# Fitting a minibinder to the helices of a GAF domain

A lone phenylalanine is the only aromatic residue in this helical site on a GAF domain-containing protein from Desulfovibrio. Around it lie small and aliphatic side chains, mixed with polar and charged ones.

Target sequence: MAQDYFRALRDVALVVNSSLELKDVLHKITEQTAATMGCKASTIRLLDSTGRFLLPSAAFGLSATYMRKGPVEVKRSGMDSEVLSGKTIHLKDAAADGRFQYPDSAKAEGLVSVLSAPLTAGGKVIGLIRVYSATEREFSADEETFMQAAAAVSALAIENARLHEALRNNYELLAKHAYSVYED

Starting sequence of the 64-residue minibinder: MIEVYLKLNGKKYKFKADSPADLIIALFKFAYKYVKKNKLSKKEKKDVYDKVYLIAKHIYKNSR

Backbone model:
């Protein structure tokens, strides 16, 4: 059992270091995380620039109807607020717990237990990863460790992609400027 | 405080943490940075992560 989680974490890390585009990487991570945890679904959500909303960055195993349920707002979700403070949170029954923002949508989608871990990069929480079980269940310490480690590696990949995009944009601007000066 | 060593390309890297979970997380975070910094090939990436995987299994086995 524990051996499978660390092998799965190795596989997640290999995907993160692949040549795939970031969106495809995050999608594969949600798919692998759901499969590894024996869960119906998984999502990765990133904070917007205001820190008020969690925007969907990747999802696996959730319907389009569920994904369109409404904006995920930090202040309206006790669970998300706790995760964004740096905690790994388990809800045994998301529809009944009171900390879940869209309990009726969770029930309609057949989502029962959830486990969520923060995505932390540079000492700052930038989002979260979540798994959704179709049945009521507990999550072992090893499963929580897997989620936390997968989250940590995913967060580094996201920050690296953001840095690489910022550096590329800077380089293109400098190259345009140098070319213009040379022609003049 | 728990500690382990990871040997890569003849160099030893030391990792310390207060819990097995934190130690495993530190190992995988380091491996990601190491692979990116050294621009390792697909095979070399796999070799690094295989080593990290084996250490993570050892940490778990000895902590439970």
């Amino acid at each position: 059992m524990a051996q499978d989680y660390f092998r799965a974490l190795r596989d997640v890390a290999l995907v993160v270091n692949s040549s795939l585009e970031l969106k495809d990487v995050l999608h594969k991570i949600t798919e692998q995380t759901a499969a590894t945890m024996g869960c119906k679904a998984s999502t990765i959500r990133l904070l917007d620039s205001t820190g008020r909303f969690l925007l969907p960055s990747a999802a696996f195993g959730l319907s389009a109807t569920y994904m369109r349920k409404g904006p995920v707002e930090v202040k309206r979700s006790g669970m998300d607020s706790e995760v964004l403070s740096g905690k790994t949170i388990h809800l045994k029954d998301a529809a009944a717990d009171g900390r879940f923002q869209y309990p009726d949508s969770a029930k309609a989608e057949g989502l029962v237990s959830v486990l969520s871990a923060p995505l932390t990069a540079g000492g700052k929480v930038i989002g979260l990863i979540r798994v959704y079980s179709a049945t009521e269940r507990e999550f072992s310490a090893d499963e929580e460790t897997f989620m936390q480690a997968a989250a940590a590696v995913s967060a580094l990949a996201i920050e690296n992609a953001r840095l690489h995009e910022a550096l590329r944009n800077n380089y293109e601007l400098l190259a345009k400027h140098a070319y213009s000066v040379y022609e003049d | 405080m728990i500690e382990v060593y990871l040997k890569l390309n003849g160099k030893k890297y030391k990792f310390k943490a207060d819990s097995p979970a934190d130690l495993i997380i530190a190992l995988f975070k380091f491996a990601y940075k190491y692979v990116k910094k050294n621009k390792l090939s697909k095979k070399e990436k796999k070799d690094v992560y295989d080593k990290v995987y084996l250490i993570a299994k050892h940490i778990y086995k000895n902590s439970r």

Every structure and binding outcome here comes from computation, not experiment. Each candidate alters the working design, the best binder so far, and is compared with it. The starting design has no reliably predicted placement on the target.

## Helix 1 and the target's nonpolar surface

The first candidate makes the change Lys29Gln in binder helix 1, where the lysine has no dependable contacts to describe. Our model estimates that binding is essentially unchanged. The glutamine lies against the target's Ala152 and Leu156, but removing the charge brings no clear benefit, and it is not kept.

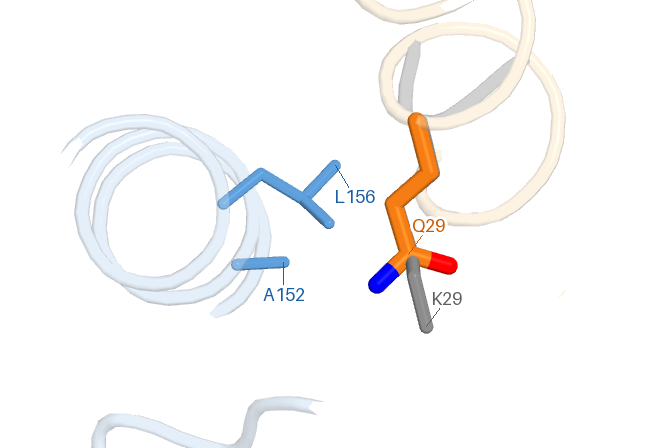
Lys29Gln beside Ala152 and Leu156, with the old side chain gray, the new one orange and target residues blue. These views use one predicted model apiece and draw its polar contacts as dashes; the text goes by what most predictions agree on, which may be fewer bonds.

Tyr32Phe removes a hydroxyl from the same helix, whose contacts are still undefined. With this change, the binder is predicted to grip the target less well. The phenylalanine variant has no settled placement either, so contacts cannot explain the loss. Tyr32 stays.

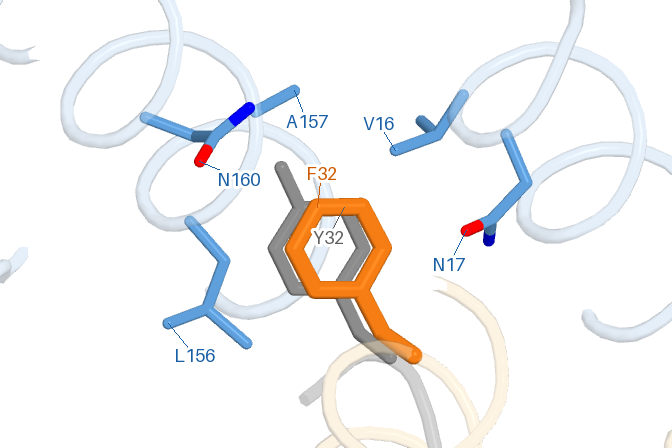
Tyr32Phe with the target's Val16, Asn17, Leu156, Ala157 and Asn160.

Ile24Val shortens another helix 1 residue with no established partners. The predicted effect is favorable, and this candidate becomes the working design. The binder now has a defined placement, with Val24 against the target's Phe6 and Thr145. The smaller branched side chain may let the helix sit closer.

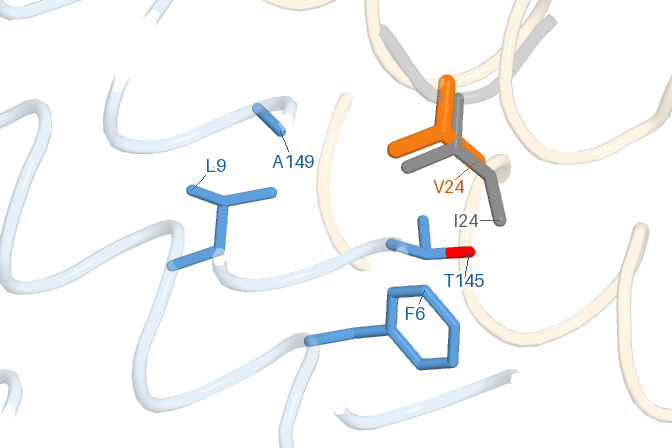
Ile24Val among the target's Phe6, Leu9, Thr145 and Ala149.

## The surface around Asn17 and Arg10

Lys45Thr, in binder helix 2, replaces a lysine that hydrogen-bonds to the backbone of the target's Asn17. Binding is expected to increase, and the change is carried forward. Threonine gives up the bond and simply rests against Asn17. A short, neutral side chain may suit this edge better than a flexible, charged one.

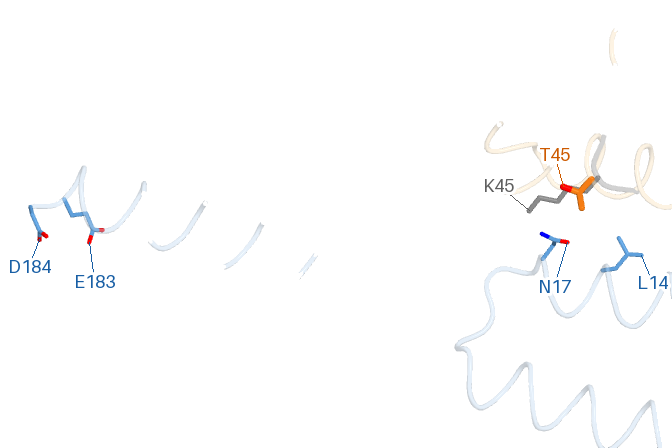
Lys45Thr near the target's Leu14, Asn17, Glu183 and Asp184.

Tyr32His alters a ring that now spreads across the target's Val16, Asn17, Leu156, Ala157 and Asn160. Our model estimates that it sharply diminishes binding, so it is dropped. The binder loses its defined placement. Histidine is smaller and more polar, and probably covers this patch poorly. Since phenylalanine also fell short, both the ring and the hydroxyl of tyrosine may matter.

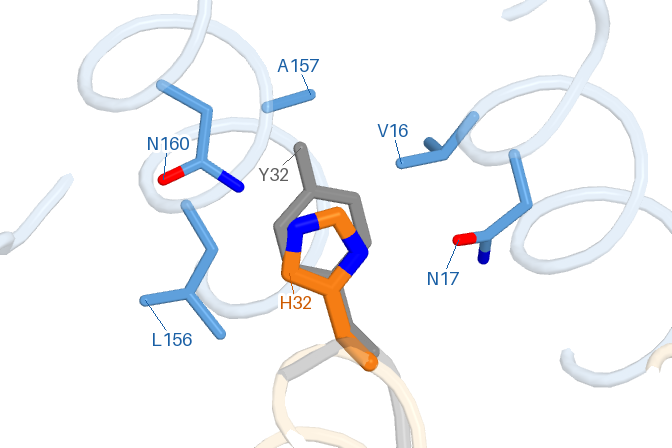
Tyr32His with the target's Val16, Asn17, Leu156, Ala157 and Asn160.

Lys29Glu + Lys46Glu reverses two charges. Binder Lys29 lies on the target's Ala152 and Leu156, while Lys46 sits close to the likewise positive Arg10. With the pair, the binder is predicted to grip better, and both changes are kept. Glu29 retains the same partners and Glu46 touches Leu14, although binder Phe28 loses contact with Arg10. Relief of repulsion is a plausible reason, but neither change is tested alone.

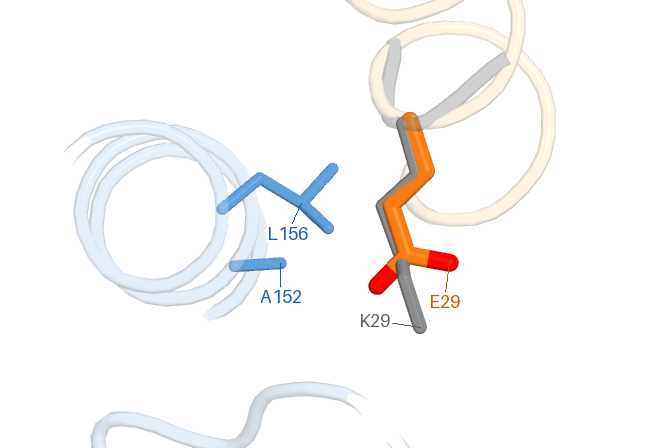
Lys29Glu, one of the paired changes, beside the target's Ala152 and Leu156.

Tyr49Phe takes the hydroxyl from a helix 2 residue that touches the target's Ala13, Leu14 and Asn17 and hydrogen-bonds to Asn17. The predicted effect is strongly unfavorable, and the tyrosine stays. The variant has no dependable placement, which suggests that the hydroxyl helps hold the helix in register.

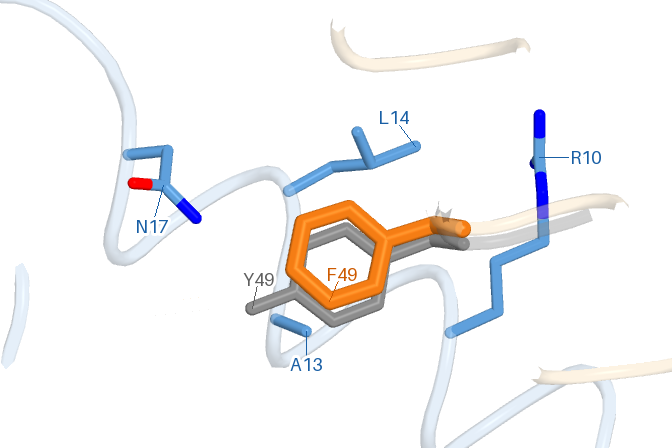
Tyr49Phe with the target's Arg10, Ala13, Leu14 and Asn17.

## From Thr145 across to Ala13

Ala21Thr + Ala31Gly changes two helix 1 alanines. Ala21 touches the target's Thr145, whereas Ala31 has no persistent partner. Binding is expected to rise, and both changes join the working design. Thr21 keeps the contact and adds a hydrogen bond to Thr145, while Gly31 still has no partner. The bond is an attractive explanation, though an indirect contribution from glycine cannot be excluded.

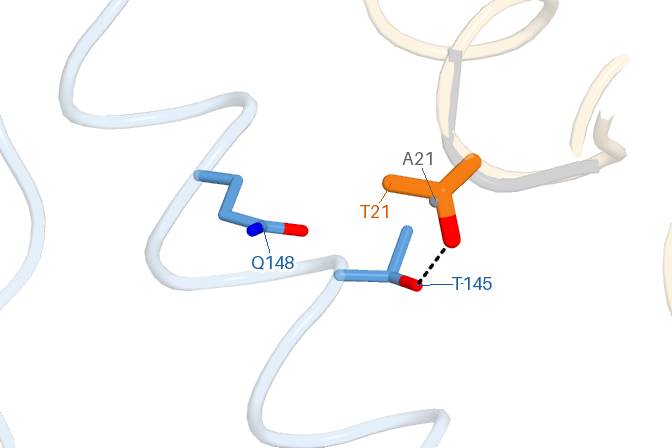
Ala21Thr near the target's Thr145 and Gln148.

Tyr49Trp enlarges the ring that lies on the target's Ala13 and Leu14 and bonds to Asn17. Our model estimates that binding weakens greatly, and the change is discarded. Yet tryptophan touches all these residues and still hydrogen-bonds to Asn17. Elsewhere, binder Tyr53 gains a bond to the target's Asp4, and binder Tyr60 stops packing against Asp142. The bulkier ring may shift helix 2, so a hydrogen bond alone is apparently not enough.

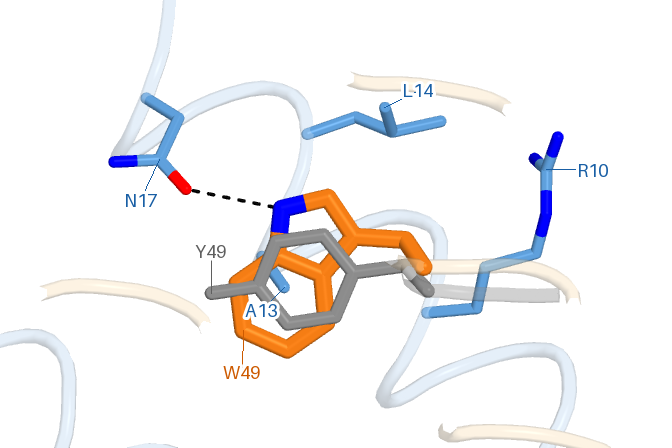
Tyr49Trp with the target's Arg10, Ala13, Leu14 and Asn17.

Phe28Met replaces a helix 1 ring seated on the target's Leu9 and Ala13. With methionine, the binder is predicted to hold less well, so Phe28 remains. Met28 keeps Leu9 but trades Ala13 for Val153, and binder Tyr49 loses contact with Leu14. A rigid, flat ring probably fills this space and supports the neighboring helix better than a flexible chain does.

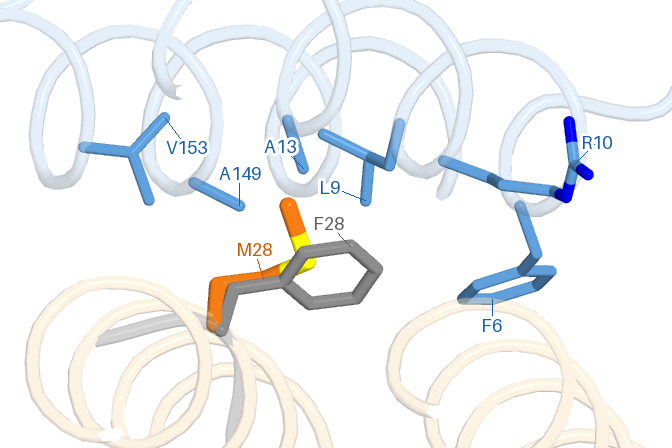
Phe28Met among the target's Phe6, Leu9, Arg10, Ala13, Ala149 and Val153.

## The Asn17 edge and positions outside the interface

Val35Leu + Tyr49Leu alters two binder residues that meet the target's Asn17. Val35 rests against it, and Tyr49 bonds to it while covering Ala13 and Leu14. The predicted effect is severely unfavorable, and neither change is kept. No reliable placement remains. Leu49 lacks both ring and hydroxyl, which fits the earlier losses at that position, but Leu35 may share responsibility.

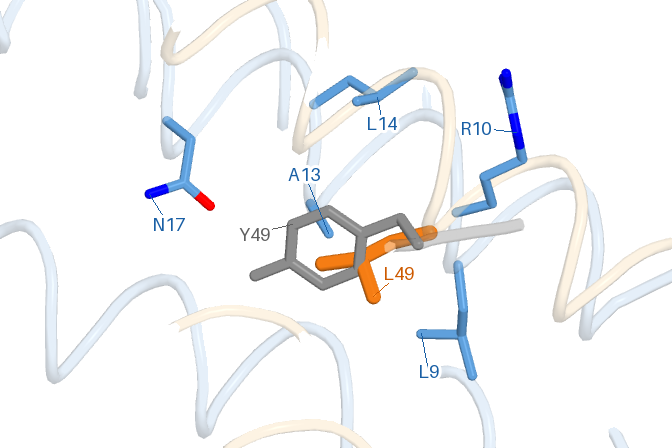
Tyr49Leu, laid onto the earlier design's pose, with the target's Leu9, Arg10, Ala13, Leu14 and Asn17.

Val35Gln puts a longer, polar side chain in place of the valine touching the target's Asn17. Binding is expected to stay about level, and the working design keeps valine. Glutamine also rests on Asn17 without forming a hydrogen bond, so its amide seems to add little.

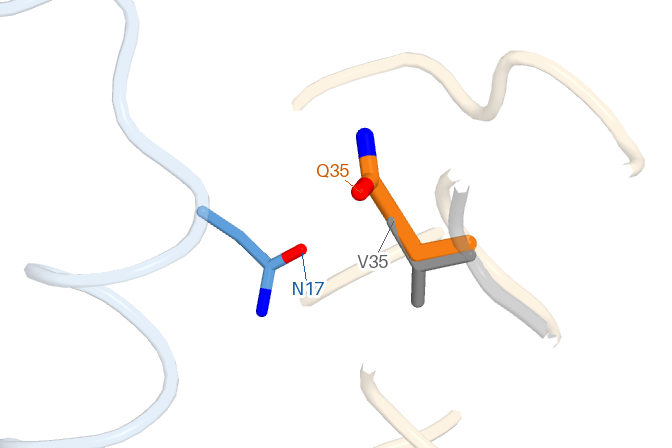
Val35Gln beside the target's Asn17.

Lys42Asp reverses the charge of a helix 2 residue that makes no lasting contact with the target. Our model estimates that it boosts binding, and it is adopted. Aspartate has no target partner either, so the contacts do not account for the gain. It may ease repulsion in this lysine-rich stretch of the binder.

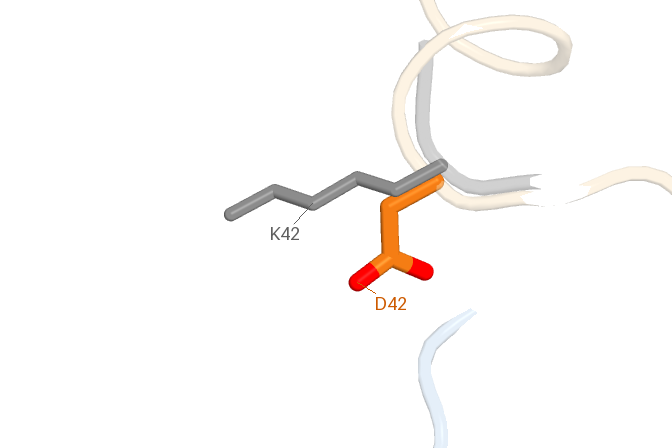
Lys42Asp, with no target residue close enough to be drawn.

Lys33Leu + Tyr49Phe replaces a helix 1 lysine lying on the target's Leu156, along with the tyrosine that bonds to Asn17. With both, the binder is predicted to grip far less well, and they are set aside. Leu33 touches Leu174 instead, and Phe49 keeps Ala13 and Leu14 but loses the bond. Binder Thr45 regains contact with Asn17, but Tyr60 loses its hydrogen bond to the target's Asp142, and Lys61 its salt bridge there. Disturbance at both ends of helix 2 may explain the drop, though the two changes cannot be separated.

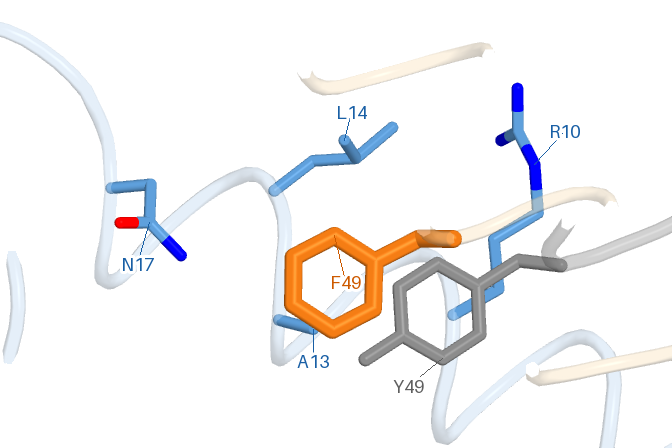
Tyr49Phe, paired with Lys33Leu, near the target's Arg10, Ala13, Leu14 and Asn17.

Lys11Arg + Tyr49Phe combines a change in binder strand 2, where lysine has no regular target partner, with removal of the hydroxyl that bonds to Asn17. The predicted effect is unfavorable, and the pair is not retained. Arg11 also lacks a partner. Phe49 stays on the target's Ala13 and Leu14 without the bond, and binder Lys61 loses its salt bridge to Asp142. The missing hydroxyl is the likelier cause, given how Tyr49Phe fares alone.

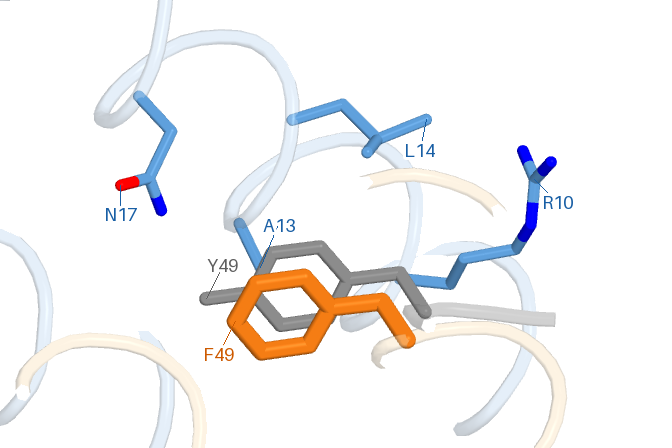
Tyr49Phe, paired with Lys11Arg, near the target's Arg10, Ala13, Leu14 and Asn17.

Tyr49Phe + Ile55Val again alters the partner of the target's Asn17, and trims a helix 2 isoleucine that has no stable target contact. Binding is expected to decrease, so the working design stands. Val55 gains no partner, and Phe49 keeps only Ala13 and Leu14. Binder Phe28, Thr45 and Tyr53 pick up contacts with Arg10, Asn17 and Asp4, respectively, but Tyr60 loses its hold on Ala141 and Asp142. The new contacts apparently do not offset the lost hydrogen bonds.

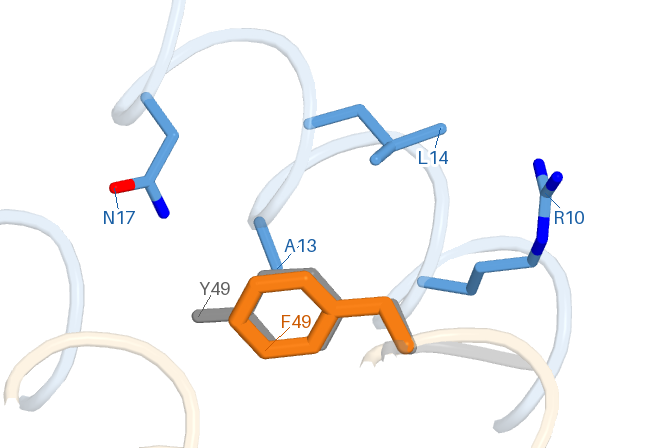
Tyr49Phe, paired with Ile55Val, near the target's Arg10, Ala13, Leu14 and Asn17.

## What the target asks of a binder

The best design carries Ala21Thr + Ile24Val + Lys29Glu + Ala31Gly + Lys42Asp + Lys45Thr + Lys46Glu. It has a confidently modelled interface and is predicted to bind far better than the start.

Final sequence: MIEVYLKLNGKKYKFKADSPTDLVIALFEFGYKYVKKNKLSDKETEDVYDKVYLIAKHIYKNSR

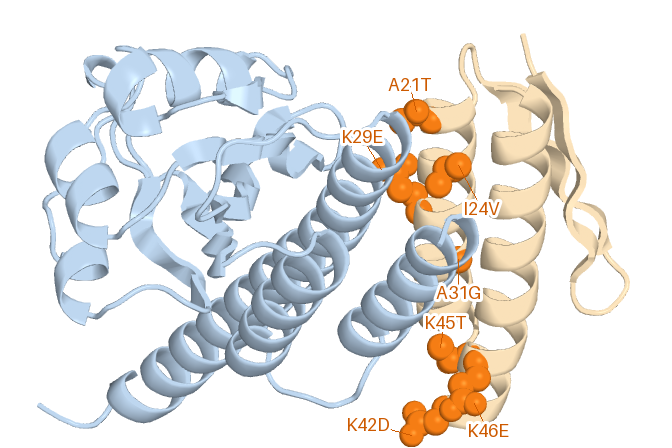
The final complex, with the target pale blue, the binder pale orange and side chains that differ from the start as orange spheres.

The predictions favor three aromatic anchors on the binder: Phe28 on the target's Leu9 and Ala13, Tyr32 across Val16, Asn17, Leu156 and Ala157, and Tyr49 on Ala13 and Leu14 with a hydrogen bond to Asn17. Near the target's Phe6 and Thr145, they favor compact side chains: valine at binder position 24 and, with less certainty, a hydrogen-bonding threonine at 21.

Other modelled contacts are never changed directly. Binder Ile25 meets Gln148 and Ala149, while Tyr53, Ala56, Lys57 and Tyr60 surround the target's Phe6. Tyr60 also bonds to Asp142, Thr145 and the Ala141 backbone. Salt bridges join binder Asp50 to Arg10 and binder Lys61 to Asp142.

At the rim, the predictions favor acidic or short neutral residues over lysine at binder positions 42, 45 and probably 46, while 29 and 35 tolerate glutamine. They argue against placing positive charge beside the target's Arg10, and above all against replacing the aromatic anchors, even with close relatives.